Designing a minibinder against methylated-DNA--[protein]-cysteine S-methyltransferase

The target is methylated-DNA--[protein]-cysteine S-methyltransferase from Burkholderiales.

Target sequence: MIWLHGFDTALGRCGIAWNERGVCGSQLPEATPNLSRDRLRQRFPAGRETDQLPPVIAAAVRAVQRLLSGQLNDDQELLAIVLDDSALPEFQRQVLAQTRLIPLGQTLSYGELAAQLGQPGAARAVGQAEGHNPFAPIVPCHRVLARGSAAGGFSAHGGLHTKLALLRLEARATADRPGRQAELPF

Starting binder sequence: MKELLKGLTPEQAGAKLNVLFIEIPVKLKTKKARKRLRKIAKRIYKKYGVKDPDEHVDEWEGDVAWYENH

Predicted structure:
Amino acid sequence: MIWLHGFDTALGRCGIAWNERGVCGSQLPEATPNLSRDRLRQRFPAGRETDQLPPVIAAAVRAVQRLLSGQLNDDQELLAIVLDDSALPEFQRQVLAQTRLIPLGQTLSYGELAAQLGQPGAARAVGQAEGHNPFAPIVPCHRVLARGSAAGGFSAHGGLHTKLALLRLEARATADRPGRQAELPF
Amino acid sequence: MKELLKGLTPEQAGAKLNVLFIEIPVKLKTKKARKRLRKIAKRIYKKYGVKDPDEHVDEWEGDVAWYENH
């Protein structure tokens, strides 16, 4: 049985899906709340919508809400969320596990992540795994960028608006922490 | 393109091109047009002295995949 829940955040209406093993999906907002609900139902056509959340799912919803409001200073609440990634190919599971280790306020390039996995030159395959991440933003795929993008001064054009907003929120939330990455140009 | 990159170092040019090449593919509807864009992008990276053109193309395709699925 898969349960579904839509919830509001500072960036719009998100969605979460869970089963008896854990969170099996989450999503960033679509352009409207109705589109967000429609996408969640399309991803999980057998899912049952509910407002009755198990305590661990309520905590996951709060962690995402706090992340998107710039209220988290670290990833402890997000890392506590149990994910069901059993349906994912092995390489994608490795990519997402490594992505989950990128600290809030920091970024890697797709090529750098590939090298961390022992597969230098696999940047394109990493990008495909990140693009099909079923757990955004709990697994923070927005923290993986094309090489050089931070130095080049991202412009906030339509399709990447949410990614840039998340990176800006995280950069502001961690601006005074030791070991933070150099200030992002956006 | 030439005016957008005027006076930039190869590193600066690469970063600007990465941003530009993320925006263009999301407007293209066919595999043929995207394949042509990849070839054009590699030639442009080489023209401006950007190292590893194939890797840059692979990198920005990751951000395109993000946009298409989020």

All structures and binding outcomes here are computed predictions, not laboratory measurements.

1. Can you predict how the binder changes E23Q and A65V affect complex formation? Prediction: it is expected to be favoured. In binder helix 3, A65 only grazes the target, whereas the larger V65 rests against target Q128 and G131. In helix 1, position 23 gives up its contact with target H157. The added packing may explain the gain, but neither change is tested alone. Both enter the parent sequence, the best design so far and the basis for each comparison.

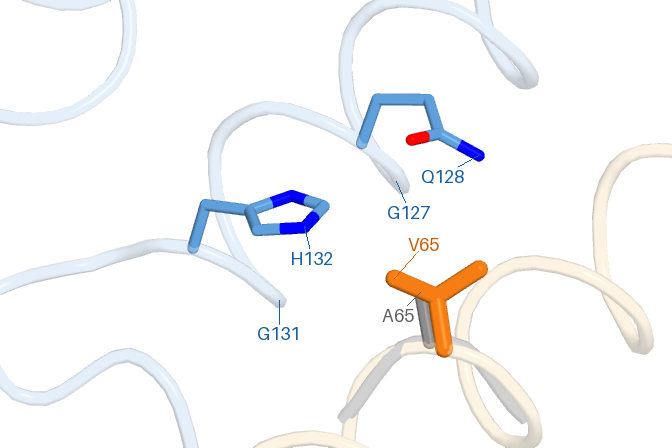
A65V near target G127, Q128 and G131, with the old side chain gray, the new one orange and target residues blue. Each close-up shows one of several predicted models, with close polar atoms joined by dashes; only those that persist from model to model count as bonds in the text.

2. What is the expected binding outcome of A15D and K35E? Prediction: probably improved binding. Position 15 in helix 1 lies against target G148 either way. In helix 2, K35 has no lasting contact, but E35 forms a salt bridge with target R124, so the charge reversal plausibly helps. Both changes are carried forward.

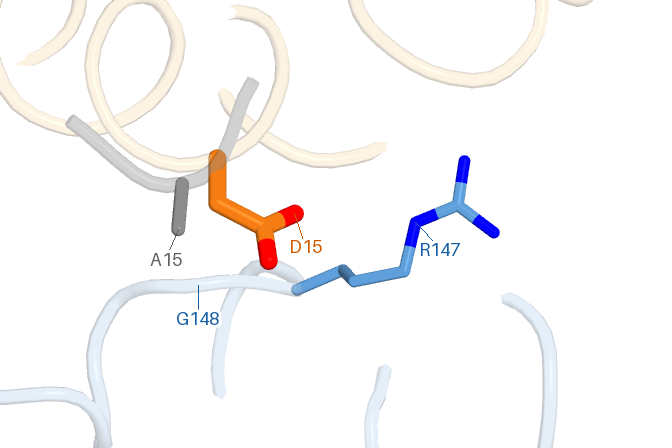
A15D beside target R147 and G148.

3. True or false: with N18E and W60Y, the candidate binds less well than the parent sequence? Prediction: true, modelled binding is far weaker. In helix 3, Y60 packs against target A146 and S149, where W60 only brushes A146. In helix 1, however, position 18 loses its hydrogen bond to the target R147 backbone, and D15 leaves target G148. These losses may outweigh the new packing.

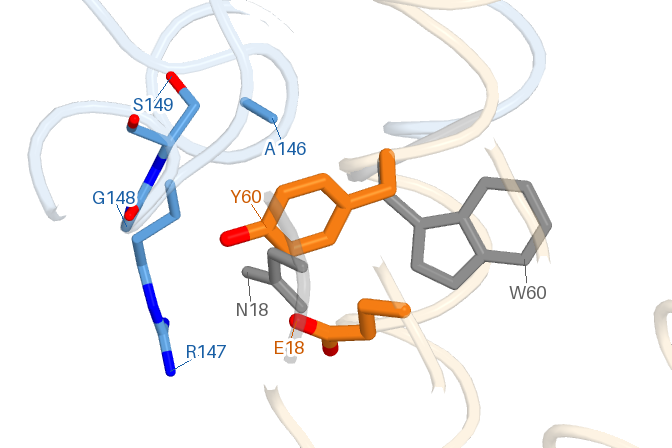
W60Y and N18E around target A146 to S149.

4. Which way does affinity move with N18E and I22M? Prediction: computed affinity moves downward. E18 trades the backbone hydrogen bond at target R147 for one at G148. Further along helix 1, M22 settles against target S149 and L160, which I22 only skims. The contacts do not explain the decline, and the parent sequence stays.

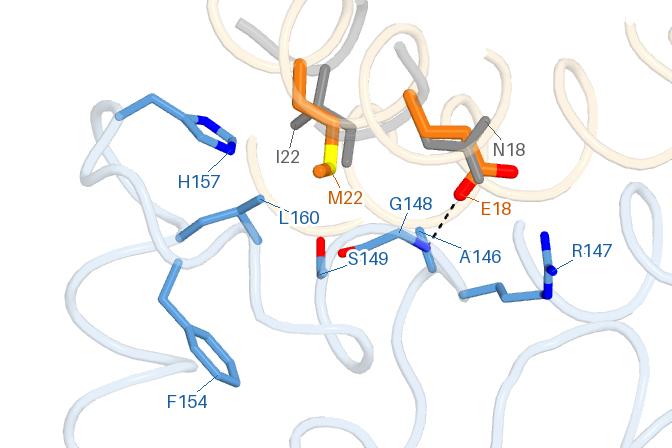
I22M and N18E with target R147, G148, S149 and L160.

5. What do you predict for complex formation with N18E and V26L? Prediction: it is expected to be disfavoured. E18 again bonds to the backbone of target G148 instead of R147, while L26 in helix 1 reaches target L160, which V26 does not. Every N18E candidate so far loses the R147 bond, a possible shared cost.

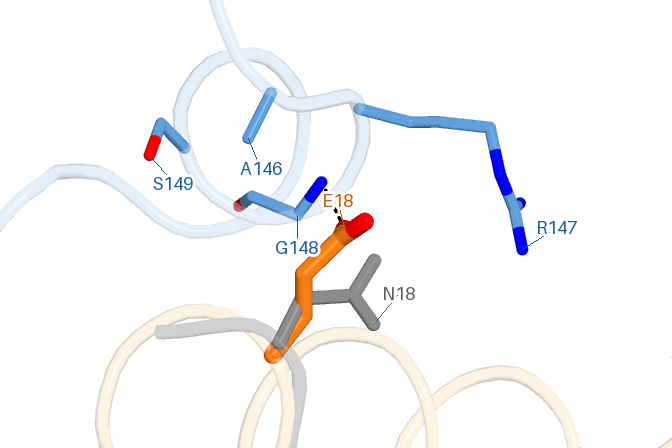
N18E near target A146, R147 and G148.

6. What binding outcome do you expect from Q23L and V65H? Prediction: probably greatly diminished binding. L23 meets target F154, where Q23 makes only glancing contacts nearby. H65 lies against target G127 and Q128 but loses valine's contact with G131. A larger, polar ring may fit this target helix poorly, though L23 could also be responsible.

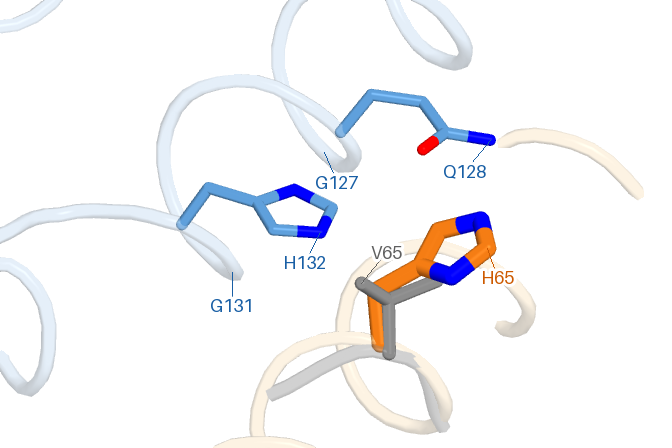
V65H beside target G127, Q128 and G131.

7. True or false: D15R, V19P, G62F and N69R together weaken binding? Prediction: true, expected binding is far poorer. No reliable bound arrangement emerges, so only the old contacts offer clues. Binder G62 in helix 3 makes a backbone hydrogen bond with target Y110, and may have no room for a ring. Proline may distort helix 1, and the arginines replace smaller residues lying against target G148 and G131.

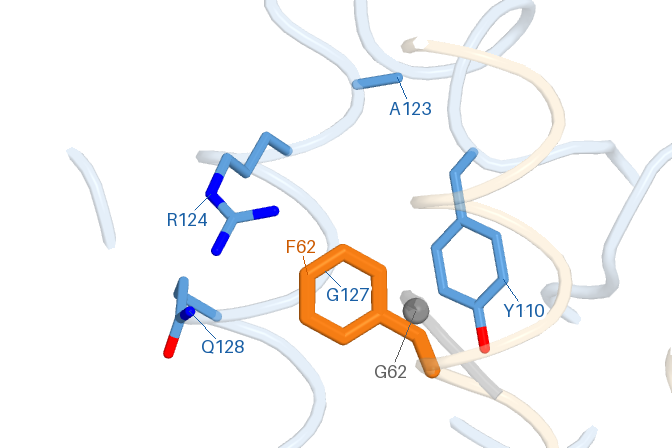
G62F among target Y110, R124 and G127.

8. In which direction does affinity go with E59L and E61Q? Prediction: modelled affinity goes sharply downward. The candidate cannot be placed on the target with confidence. In the parent sequence's helix 3, E59 hydrogen-bonds to target S109 and the backbones of Y110, G111 and R147, while E61 pairs with target R124. Leucine cannot make those side-chain bonds and glutamine lacks the charge, which likely explains the drop.

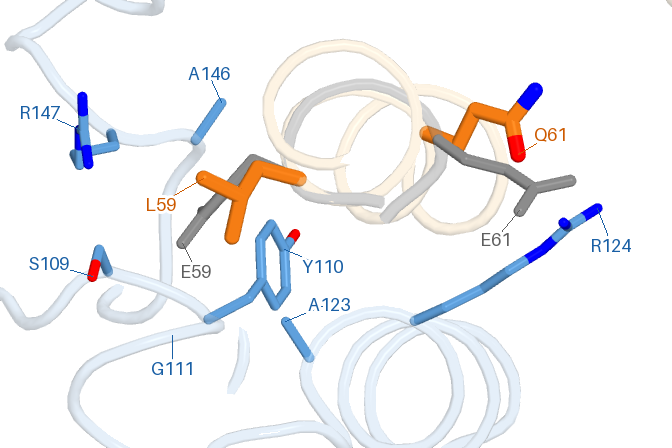
E59L and E61Q with target S109, Y110, G111, R124 and R147.

9. How does complex formation respond to N18E, I22M, Q23E and P25S? Prediction: it is expected to be favoured. E18 now bonds to the backbones of both target R147 and G148, and M22 nestles against target F154 and L160. The restored E23 replaces glancing contacts with hydrogen bonds to target S155, while S25 makes no lasting contact. Since N18E with I22M fares worse in candidate 4, the difference lies with Q23E, P25S or both; removing proline may let helix 1 sit better. All four changes are carried forward.

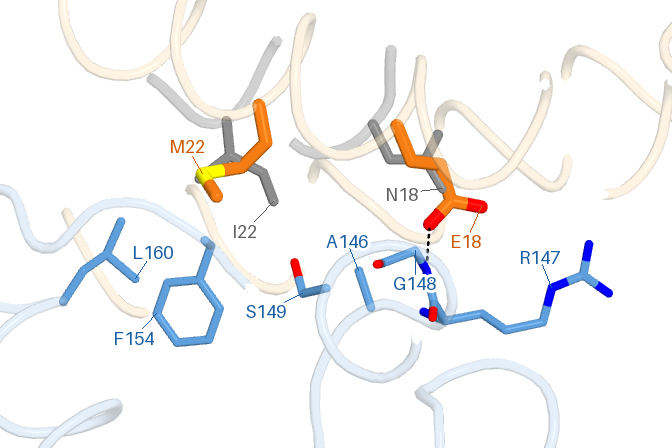
I22M and N18E near target R147, G148, F154 and L160.

10. What is the likely binding outcome of E18L and E23L? Prediction: probably much weaker binding. L18 merely brushes target R147, and L23 shifts from target S155 to F154 and H157. Both positions lose their hydrogen bonds, and nonpolar contact appears to be a poor substitute.

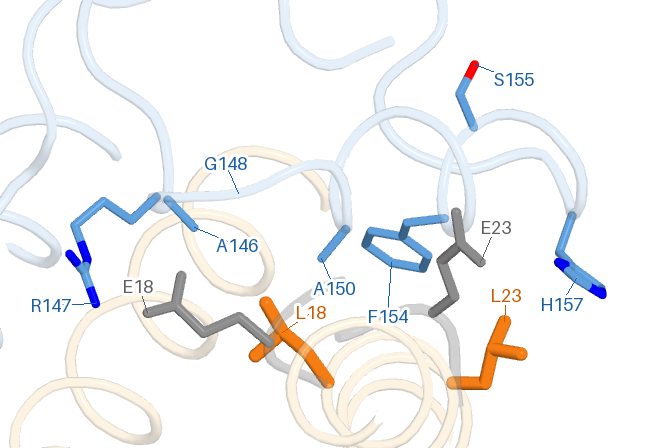
E18L and E23L with target R147, F154, S155 and H157.

11. True or false: with D15L, M22W, E23D and Y67I, binding falls short of the parent sequence? Prediction: true, computed binding is far weaker. L15 loses aspartate's salt bridge with target R147, and D23, perhaps too short, loses target S155. W22 keeps methionine's packing partners, while I67 in helix 3 exchanges target H157 for G159. The lost polar contacts are plausible causes, but none is isolated.

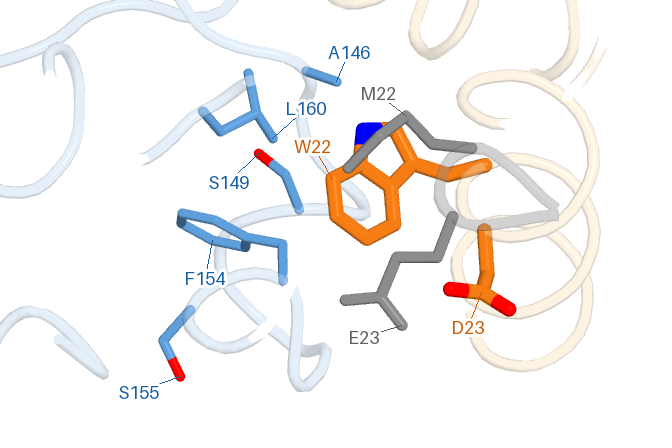
M22W and E23D beside target F154, S155 and L160.

12. Where does affinity move with E23L and W66Y? Prediction: expected affinity moves steeply downward. L23 again forfeits the bonds to target S155. In helix 3, Y66 retains target C141, L160 and K163, but loses tryptophan's contacts with L28 and H142 and its bond to the G159 backbone. The smaller ring may underfill this pocket.

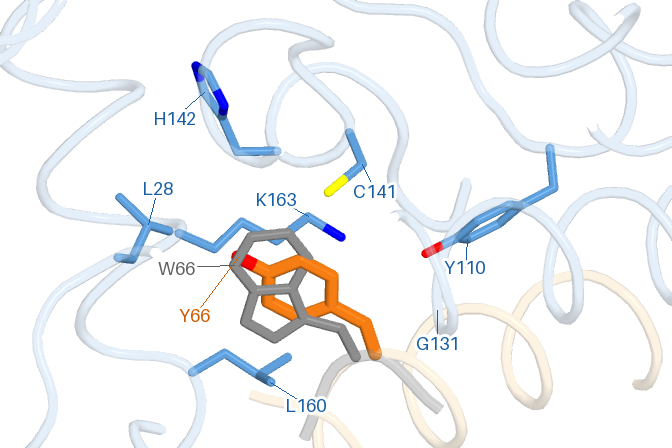
W66Y among target L28, C141, H142, L160 and K163.

13. Can you predict the effect of E23Q and E59L on complex formation? Prediction: it is expected to be strongly disfavoured. Q23 still bonds to target S155, though no longer to its backbone. L59 fits against target Y110, A146 and R147 but makes none of glutamate's hydrogen bonds, suggesting that filling this site is not enough.

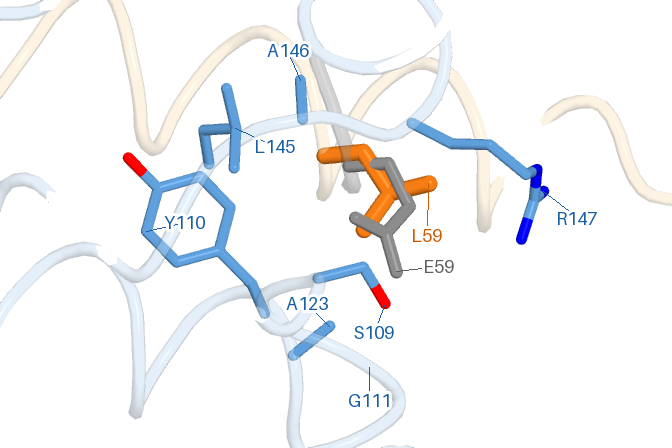
E59L near target S109, Y110, G111 and R147.

14. What should happen to binding with E18I and D63N? Prediction: it is probably greatly diminished. I18 touches target R147 but loses glutamate's bonds to the target backbone. In helix 3, N63 keeps hydrogen bonds with target Y110, drops those with S149 and A146, and turns the K163 salt bridge into a hydrogen bond. Either change could be costly.

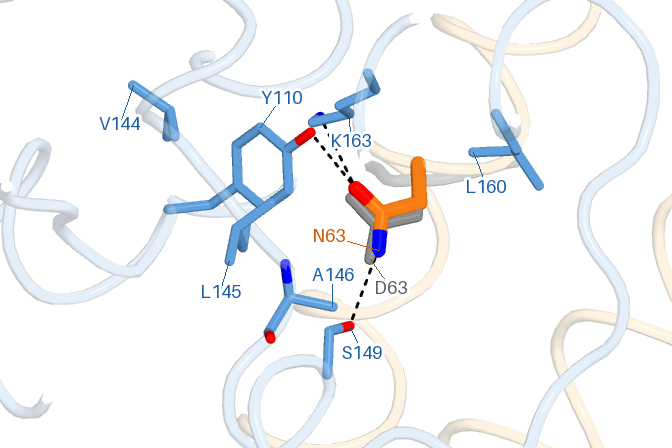
D63N with target Y110, A146, S149 and K163.

15. True or false: D58T and D63N leave the candidate binding less well? Prediction: true, modelled binding is much poorer. T58 in helix 3 keeps aspartate's packing against target R124, adding a hydrogen bond there and a contact with A123. N63 keeps most of aspartate's hydrogen bonds, but loses the salt bridge with target K163 and packing against Y110 and L145. Together with candidate 14, this suggests that the charge at binder position 63 matters.

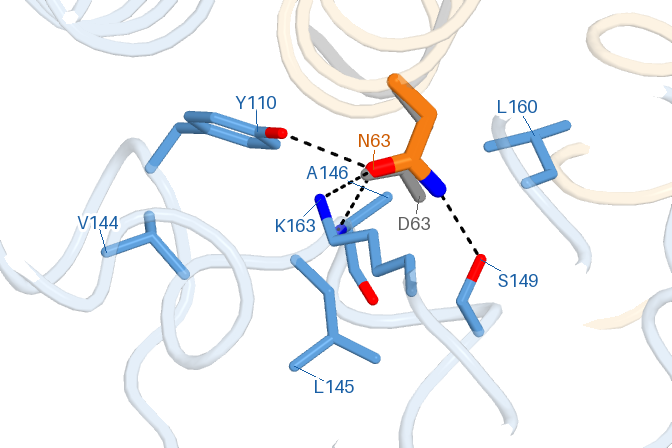
D63N beside target Y110, L145, A146 and K163.

16. Which direction does affinity take with D58K and D63A? Prediction: computed affinity heads far downward. No dependable complex emerges. Alanine cannot reproduce D63's side-chain bonds with target Y110, A146, S149 and K163, and lysine may be repelled by target R124, where D58 rests.

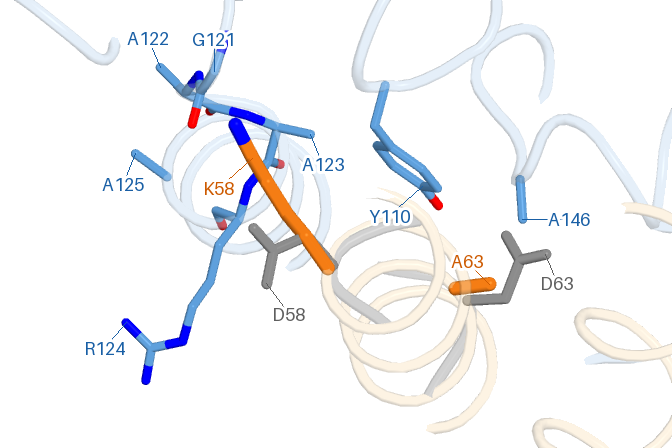
D63A and D58K, laid onto the parent sequence's pose, near target Y110, R124 and A146.

The best design overall is candidate 9, predicted to bind far better than the start, with a confidently modelled interface. It carries A15D, N18E, I22M, P25S, K35E and A65V.

Final binder sequence: MKELLKGLTPEQAGDKLEVLFMEISVKLKTKKARERLRKIAKRIYKKYGVKDPDEHVDEWEGDVVWYENH

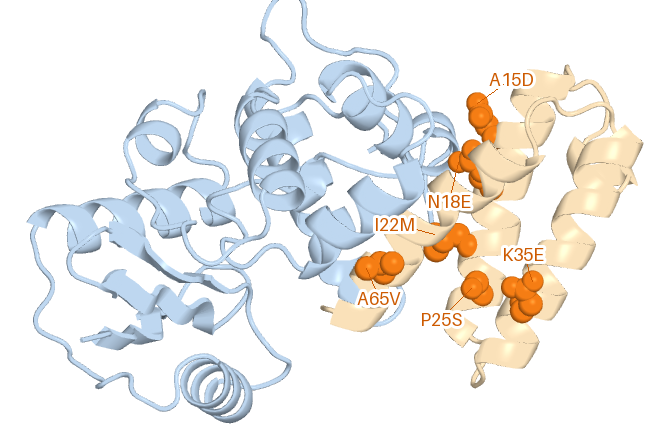
The final complex, with the target pale blue, the binder pale orange and side chains that differ from the start as orange spheres.

The predictions favour an acidic binder helix 3, with E59 bonding to target S109 to G111 and R147, E61 facing target R124, and D63 linking target Y110, A146, S149 and K163. Around these, they favour a tiny G62, a compact V65 against target Q128 and G131, and a large W66 in the target pocket around C141 and H142.

In binder helix 1, they favour D15 and E18 beside target R147 and G148, a flexible nonpolar M22 on target F154 and L160, and E23 bonding to target S155, together with serine at binder position 25.

Candidates fare poorly when they neutralise binder positions 59 or 63, put nonpolar side chains at 18 or 23, or shrink W66. Because every change comes with others, these preferences are inferences, but extra packing repeatedly fails to make up for lost hydrogen bonds and salt bridges in the predictions.